# Nanobody variants against an Alteromonadales host cell attachment-required protein

The target is the host cell attachment-required protein from Alteromonadales, or possibly one domain of it.

Target sequence: MSSWILVADSARARLFNAETTESALSEIESMIHPEAQQHEQKLTSDLPGSQAGGATGSHHSVGGKTAPKKYEAVKFARELCKYLEAAHNAQKFSQLIVVAAPTFLGSLRKEMSSNVAKVITLEIDKDIVEQDVNSIRGHLPTILPHLAS

Starting nanobody, numbered sequentially along the chain: DVQLVESGGGLVQPGGSLRLSCAASGFTSSSYVMGWFRQAPGKEREFIGAINGSGLPSYYAISERGRFTISRDNSKNTLYLQMNSLRPEDTAVYYCAAGRDTVLYPFYTRNYLYWGQGTLVTVSS

Folding the sequences together gives this model.
Amino acid sequence: MSSWILVADSARARLFNAETTESALSEIESMIHPEAQQHEQKLTSDLPGSQAGGATGSHHSVGGKTAPKKYEAVKFARELCKYLEAAHNAQKFSQLIVVAAPTFLGSLRKEMSSNVAKVITLEIDKDIVEQDVNSIRGHLPTILPHLAS
Amino acid sequence: DVQLVESGGGLVQPGGSLRLSCAASGFTSSSYVMGWFRQAPGKEREFIGAINGSGLPSYYAISERGRFTISRDNSKNTLYLQMNSLRPEDTAVYYCAAGRDTVLYPFYTRNYLYWGQGTLVTVSS
Repeated sequence: MSSWILVADSARARLFNAETTESALSEIESMIHPEAQQHEQKLTSDLPGSQAGGATGSHHSVGGKTAPKKYEAVKFARELCKYLEAAHNAQKFSQLIVVAAPTFLGSLRKEMSSNVAKVITLEIDKDIVEQDVNSIRGHLPTILPHLAS
Repeated sequence: DVQLVESGGGLVQPGGSLRLSCAASGFTSSSYVMGWFRQAPGKEREFIGAINGSGLPSYYAISERGRFTISRDNSKNTLYLQMNSLRPEDTAVYYCAAGRDTVLYPFYTRNYLYWGQGTLVTVSS
């Protein structure tokens, strides 16, 4: 395994392997933040109802999507970075590419261990976690960057 | 007829381990995403993990990654959940589920077509 690609937002992370600098991506594992799962399920189940209090003229515009709390995003970033450090120590990857929207990418940078940070060859500030694997590959350079030697 | 039958539940002490099995019949499980969910009393059903028919990718709630391992044996049409370092808050009914579509959202219960009846896990002194 030469390169891992982490594609994440504050709610979920998808992990891909690239065997060579030109290869397609193979998805190997995904993680979800449990609080994001609970929040999204509750939002879906609560949306169709008028609320008992809504009859008094209050405008509760619900967009259907609520960003995870900042605290939960930092917690998720910390857990992801712990996972990546364990995998790096087990020599599961030699290089890492990180793709995330700027806010979550900042959280990942703050929580990433120095040993893993040293093998990050590319960071891309895009929110593409919901895209299919071929579309995700298209956001990466045709020839993936790699560490010398 | 399609059936999923969970087994291996029971009473276990905190810090213990338990292995759950889900025997599938009436379909070829390798064509499905298979998942584990749990529901504690008074709580919503929550996602634990899933695994694609080909064995990759696997999917985990991050909080369970490290204690729980999901695996499958397609020759036996069986899905497994190995649970280690069990805590009282792991007490729940554990459900096996199967869905055909390997969509981005394996954690939503509505994406699963078939469900087992559940097996009770109790973690208590």

All structures here are computed models of the complex, and every binding outcome is predicted from them rather than measured.

## CDR3 beside target R12, E40 and E130

Round 1 takes the starting nanobody as its template and makes four CDR3 edits: L to V at position 104, Y to L at 105, F to R at 107 and Y to H at 108. In the template, L104 rests on target E130, while Y105 lies against target R12 and hydrogen-bonds to E130. F107 contacts target I32 and Q37, and Y108 packs and hydrogen-bonds with target E40. The predicted effect on binding is unfavorable. The variant cannot be placed reliably on the target, and no single edit can be blamed.

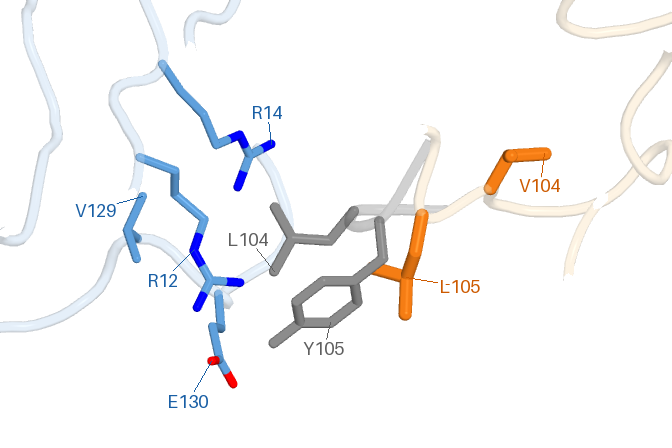
L to V at 104 and Y to L at 105 are overlaid on the template pose near target R12 and E130, with old side chains gray, new ones orange and target residues blue. Only one of the repeated predictions is pictured each time, with dashes for its possible hydrogen bonds; a bond that most other predictions lack is treated as absent in the text.

Round 2 changes Y to P at position 108, replacing the ring that meets target E40. Modeled binding is far weaker than in the template, and no dependable pose emerges. Proline restricts the backbone and lacks an amide hydrogen, so it may distort CDR3.

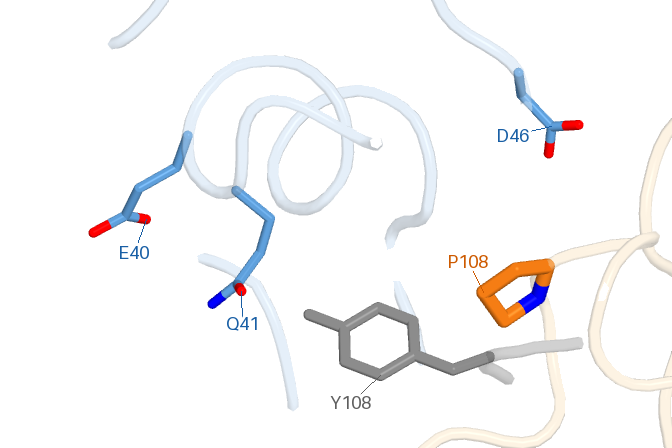
Y to P at position 108 is shown with target E40, Q41 and D46.

## CDR2 along the target strand

Round 3 changes P to L at position 57, where the proline sits against target E27 and I28. The variant is predicted to bind much worse. Its placement is uncertain, but proline's rigidity plausibly shapes CDR2 for backbone pairing with this target strand.

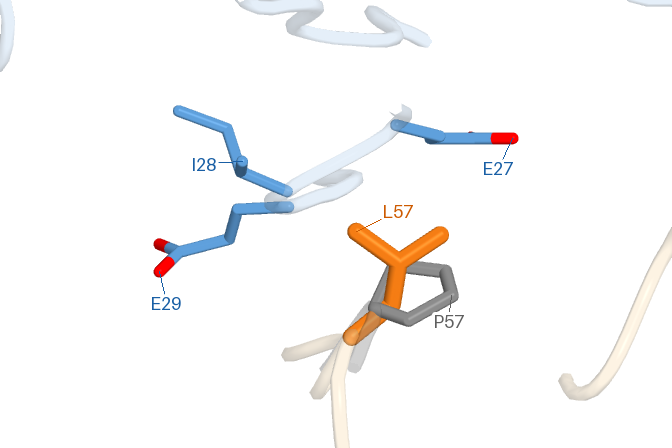
P to L at position 57 is overlaid on the template pose beside target E27, I28 and E29.

Round 4 changes S to M at position 58, whose backbone hydrogen-bonds to those of target I28 and S30. Computed affinity falls, and the model leaves the new contacts unresolved. A flexible, nonpolar side chain may be a poor neighbor for the acidic target E29.

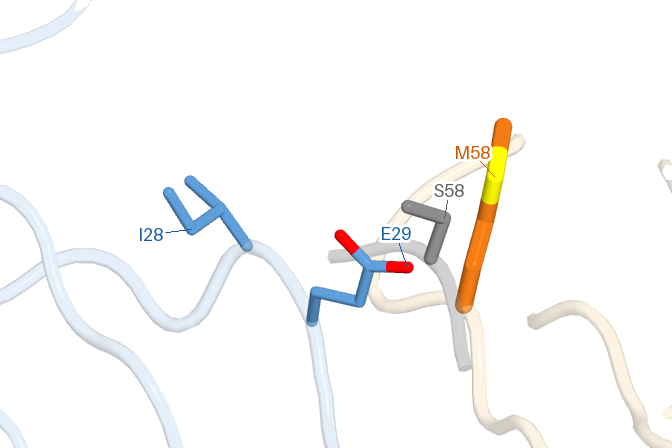
S to M at position 58 is shown with target I28 and E29.

Round 5 changes S to T at position 58, the same residue paired with target I28 and S30. The predicted effect is favorable, and this variant becomes the template. T58 keeps the backbone pairing and adds a hydrogen bond to target E29. That bond, together with the preference of β-branched threonine for an extended backbone, probably accounts for the gain.

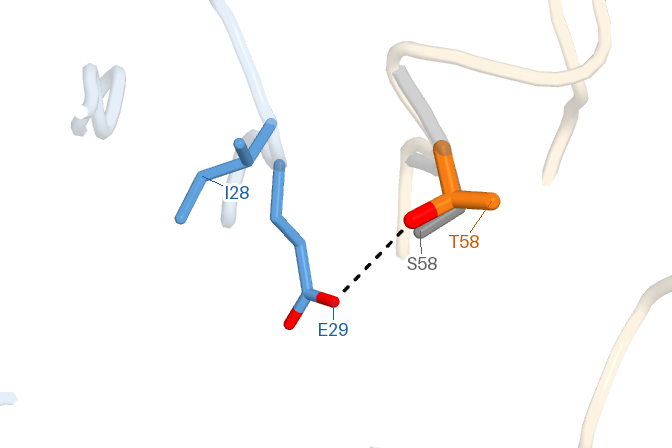
S to T at position 58 is shown beside target I28 and E29.

## CDR2 and CDR3 at the strand and the R12–E130 patch

Round 6 combines T to N at position 58, L to D at 104, Y to E at 105 and R to L at 110. Template T58 bonds to target I28, E29 and S30. L104 touches target E130 and now makes a backbone hydrogen bond to target R12, Y105 contacts both, and R110 has no lasting partner. Modeled binding is weaker than in the template, with no trustworthy pose. The new carboxylates may repel target E130, although the edits cannot be separated here.

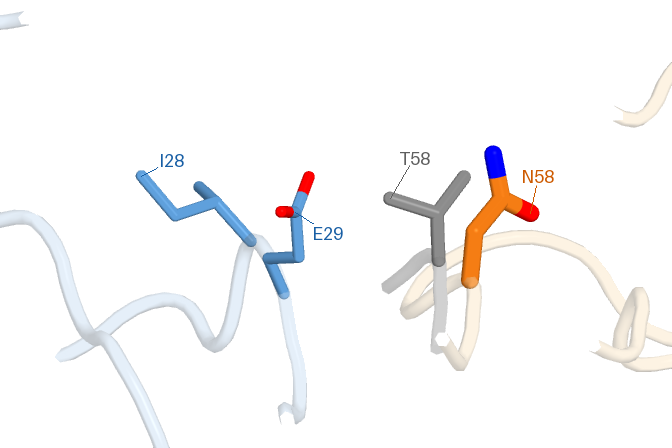
T to N at position 58 is shown with target I28 and E29.

Round 7 changes only L to D at position 104, next to target R12 and E130. The variant is expected to bind far worse. Its contacts cannot be assigned, but putting an acid where leucine lay against a glutamate likely trades packing for repulsion.

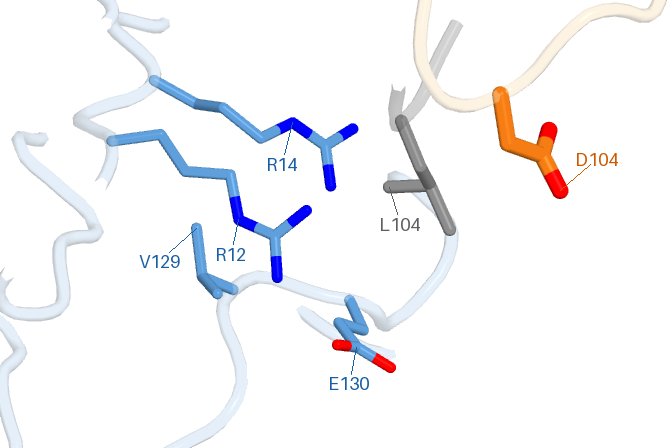
L to D at position 104 is overlaid on the template pose near target R12, R14, V129 and E130.

Round 8 changes Y to R at position 105, where tyrosine leans on target R12 and hydrogen-bonds to E130. Predicted affinity declines. R105 forms salt bridges with target E40 and E130, but also brings its positive charge close to target R12. That repulsion and the loss of the aromatic ring appear to outweigh the new ion pairs.

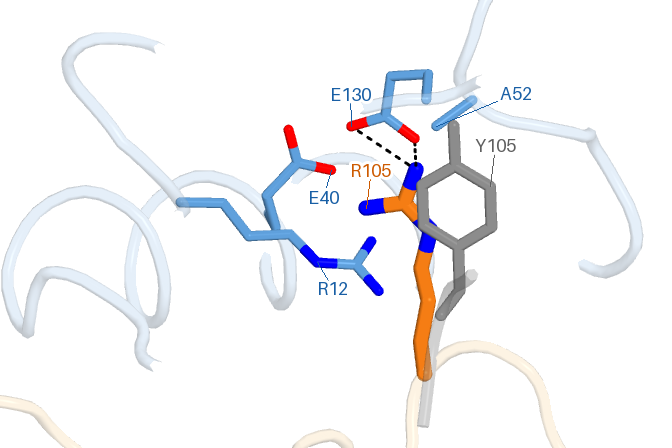
Y to R at position 105 is shown with target R12, E40 and E130.

Round 9 changes L to E at position 104, again replacing the leucine that touches target E130. The computed effect is strongly unfavorable, and the binding geometry is unclear. Since acids of both lengths fare badly, negative charge beside E130 is a likelier cause than side-chain reach.

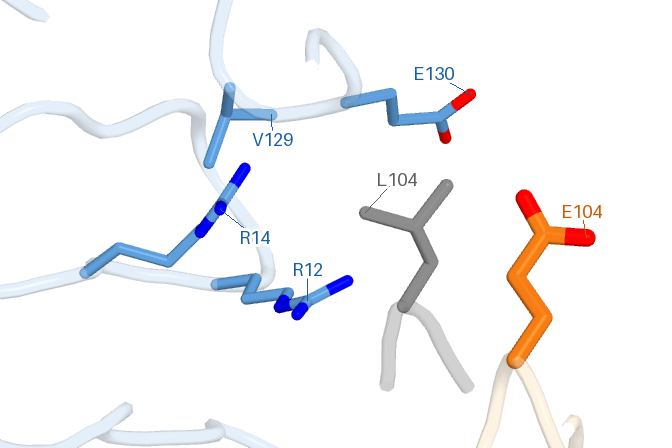
L to E at position 104 is shown with target R12, R14, V129 and E130.

Round 10 combines P to W at position 57, Y to W at 105, F to Q at 107 and Y to S at 108. P57 contacts target E27 and I28, Y105 meets R12 and E130, and F107 covers I32 and Q37. Y108 has no persistent contact in this template. Predicted binding is far weaker, and the model does not settle on a pose. Losing the proline could be enough, as round 3 suggests, but the other edits may contribute.

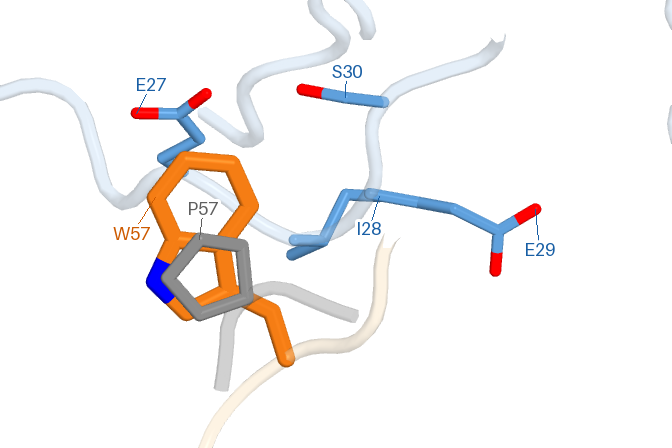
P to W at position 57 is overlaid on the template pose along target E27 to S30.

Round 11 combines T to D at position 58, Y to F at 59, L to S at 104 and Y to F at 108. T58 bonds to the target strand, including E29, and Y59 rests on target S30. L104 meets target R12 and E130, while Y108 has no stable partner. The variant is predicted to bind much worse and cannot be positioned with confidence. An acid beside target E29 and lost leucine packing are both possible causes, neither tested in isolation.

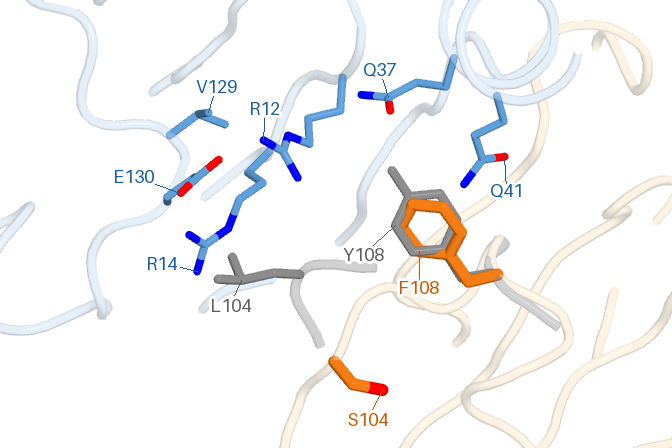
L to S at 104 and Y to F at 108 are overlaid on the template pose near target R12, Q37, Q41 and E130.

Round 12 changes L to W at position 56, where leucine only grazes target E27 and I28. Computed affinity drops sharply, and no reliable pose is available. So slight an original contact does not explain the loss, though the bulky indole might crowd the strand or reshape CDR2.

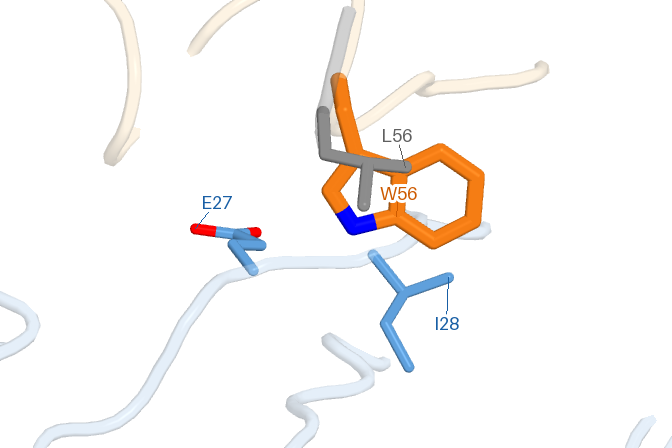
L to W at position 56 is shown with target E27 and I28.

## CDR3 between target R12, I32 and Q37

Round 13 changes F to D at position 107, where the phenyl ring lies against target I32 and Q37. The predicted effect is favorable, and the variant, carrying T58 and D107, becomes the template. D107 still touches I32 and forms a salt bridge with target R12. That charge pairing seems to be worth more than the ring's packing, so a site occupied by a hydrophobic residue need not prefer one.

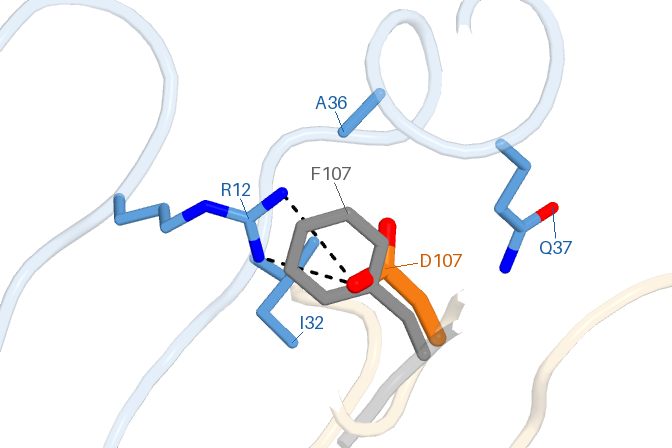
F to D at position 107 is shown with target R12, I32 and Q37.

Round 14 changes Y to L at position 108, whose ring contacts target E40 in the current template. Modeled binding is about as strong as before, and the template is retained. L108 makes no consistent target contact, which suggests that the E40 contact adds little. The proline penalty in round 2 therefore more likely reflects backbone geometry.

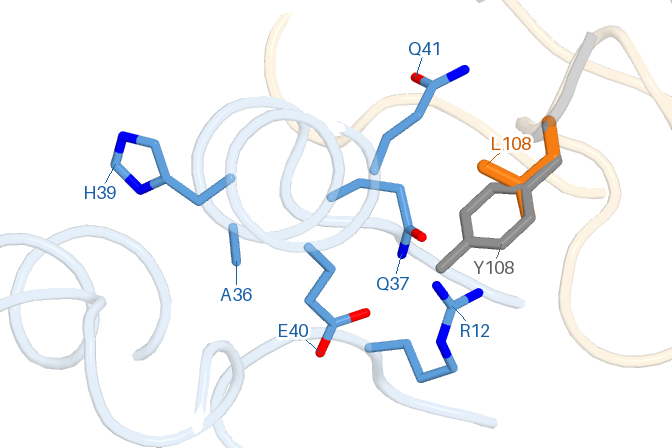
Y to L at position 108 is shown with target Q37, H39, E40 and Q41.

Round 15 combines V to L at position 33, T to H at 58, D to E at 107 and Y to L at 108. Binder V33, in CDR1, has no regular contact with the target. T58 bonds to target I28, E29 and S30, D107 engages R12 and I32, and Y108 touches E40. The variant is predicted to bind better, and all four edits pass into the template.

The pose shifts. H58 keeps the backbone pairing without the hydrogen bond to E29, E107 preserves the R12 salt bridge and I32 contact, and neither new leucine steadily engages the target. Elsewhere, binder P57 gains contact with target E29, and Y59 with target I32. A closer fit along the strand may underlie the improvement, but no individual edit can be credited.

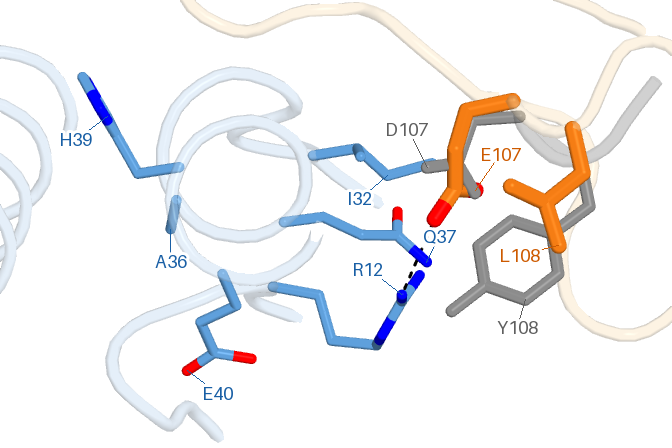
D to E at 107 and Y to L at 108 are shown with target R12, I32, Q37 and E40.

Round 16 combines H to K at position 58, L to R at 104, E to H at 107 and N to D at 111. H58 pairs with target I28 and S30, L104 now only brushes R12, E107 engages R12 and I32, and N111 has no lasting contact. Predicted affinity falls steeply.

R104 makes a backbone hydrogen bond to target R12 and packs against E130 in a salt bridge. H107 touches target I32, P34 and Q37 and hydrogen-bonds to Q37, binder L56 gains contact with I28, and D111 remains unengaged. However, K58 pairs only with S30, the salt bridge to R12 disappears, and Y105 no longer rests on R12. These losses apparently matter more than the added contacts, though their shares are unknown.

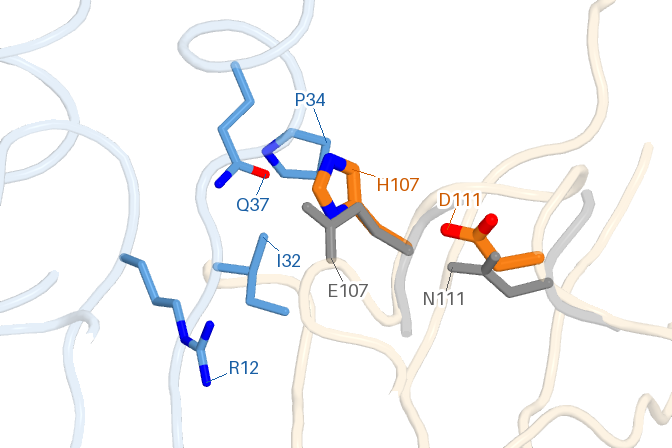
E to H at 107 and N to D at 111 are shown with target R12, I32, P34 and Q37.

Round 17 changes only E to H at position 107, replacing the glutamate that pairs with target R12 and touches I32. The computed effect is unfavorable. H107 keeps the I32 contact but not the salt bridge, the pose moves, and binder Y59 loses contact with I32. This supports a preference for an acid here. The penalty is smaller than in round 16, implying that the other edits there add a net cost.

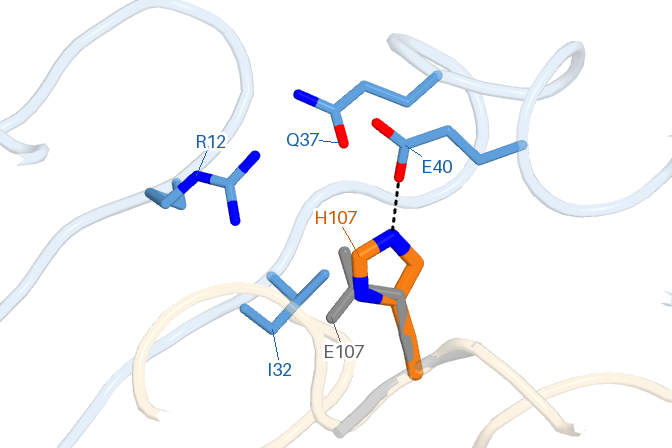
E to H at position 107 is shown near target R12, I32 and Q37, with the template overlaid on the new pose.

## CDR2 beside target E27 to S30

Round 18 changes P to H at position 57, where proline lies across target E27, I28 and E29. Modeled binding is far weaker than in the template. H57 hydrogen-bonds to target E27 and S30 and touches E27 and E29, but the binder shifts. H58 loses its backbone bond to target I28, Y59 leaves I32, and Y60 leaves E29. Together with round 3, this suggests that proline holds the neighboring segment in position for strand pairing.

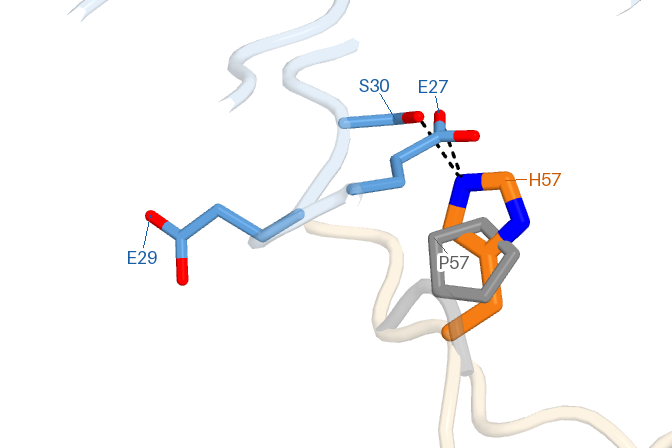
P to H at position 57 is shown near target E27, E29 and S30, with the template overlaid on the new pose.

## The whole interface

The best design is the round 15 variant, which differs from the start by V to L at position 33, S to H at 58, F to E at 107 and Y to L at 108. It is predicted to bind far better than the start, with moderate confidence in the modeled interface.

Final sequence: DVQLVESGGGLVQPGGSLRLSCAASGFTSSSYLMGWFRQAPGKEREFIGAINGSGLPHYYAISERGRFTISRDNSKNTLYLQMNSLRPEDTAVYYCAAGRDTVLYPELTRNYLYWGQGTLVTVSS

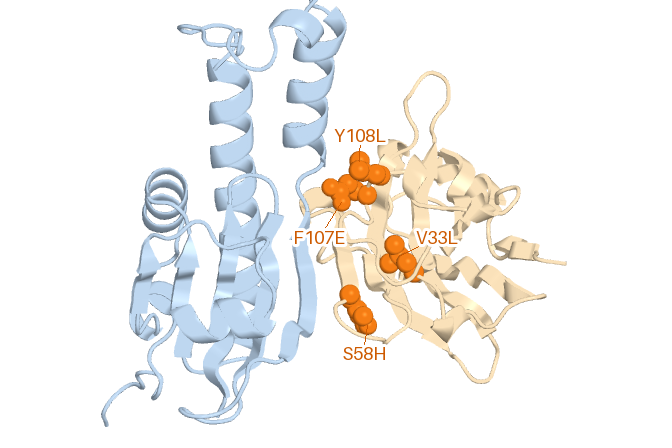
The final complex shows the target in pale blue and the binder in pale orange, with side chains that differ from the start as orange spheres.

The predictions favor a binder that pairs its backbone with target I28, S30 and I32 through positions 58, 60 and 62. Proline is preferred at 57. Threonine improves on serine at 58, and histidine is accommodated there alongside other edits. Binder F47, Y59 and P106 gather around target I32, A61 touches P34, I62 reaches the helical F76 and E79, and R65 forms a salt bridge with E29 while resting on Y83. None of these supporting residues is varied alone, so their importance is inferred from contacts.

In CDR3, the predictions favor an acid at 107 to pair with target R12, tyrosine at 105 to span R12 and E130, and leucine at 104. Position 108 accepts tyrosine or leucine. They disfavor tryptophan at 56, replacement of P57, methionine at 58, acids at 104, arginine at 105, histidine at 107 and proline at 108, as well as new contacts made at the expense of the strand pairing or the hold on target R12.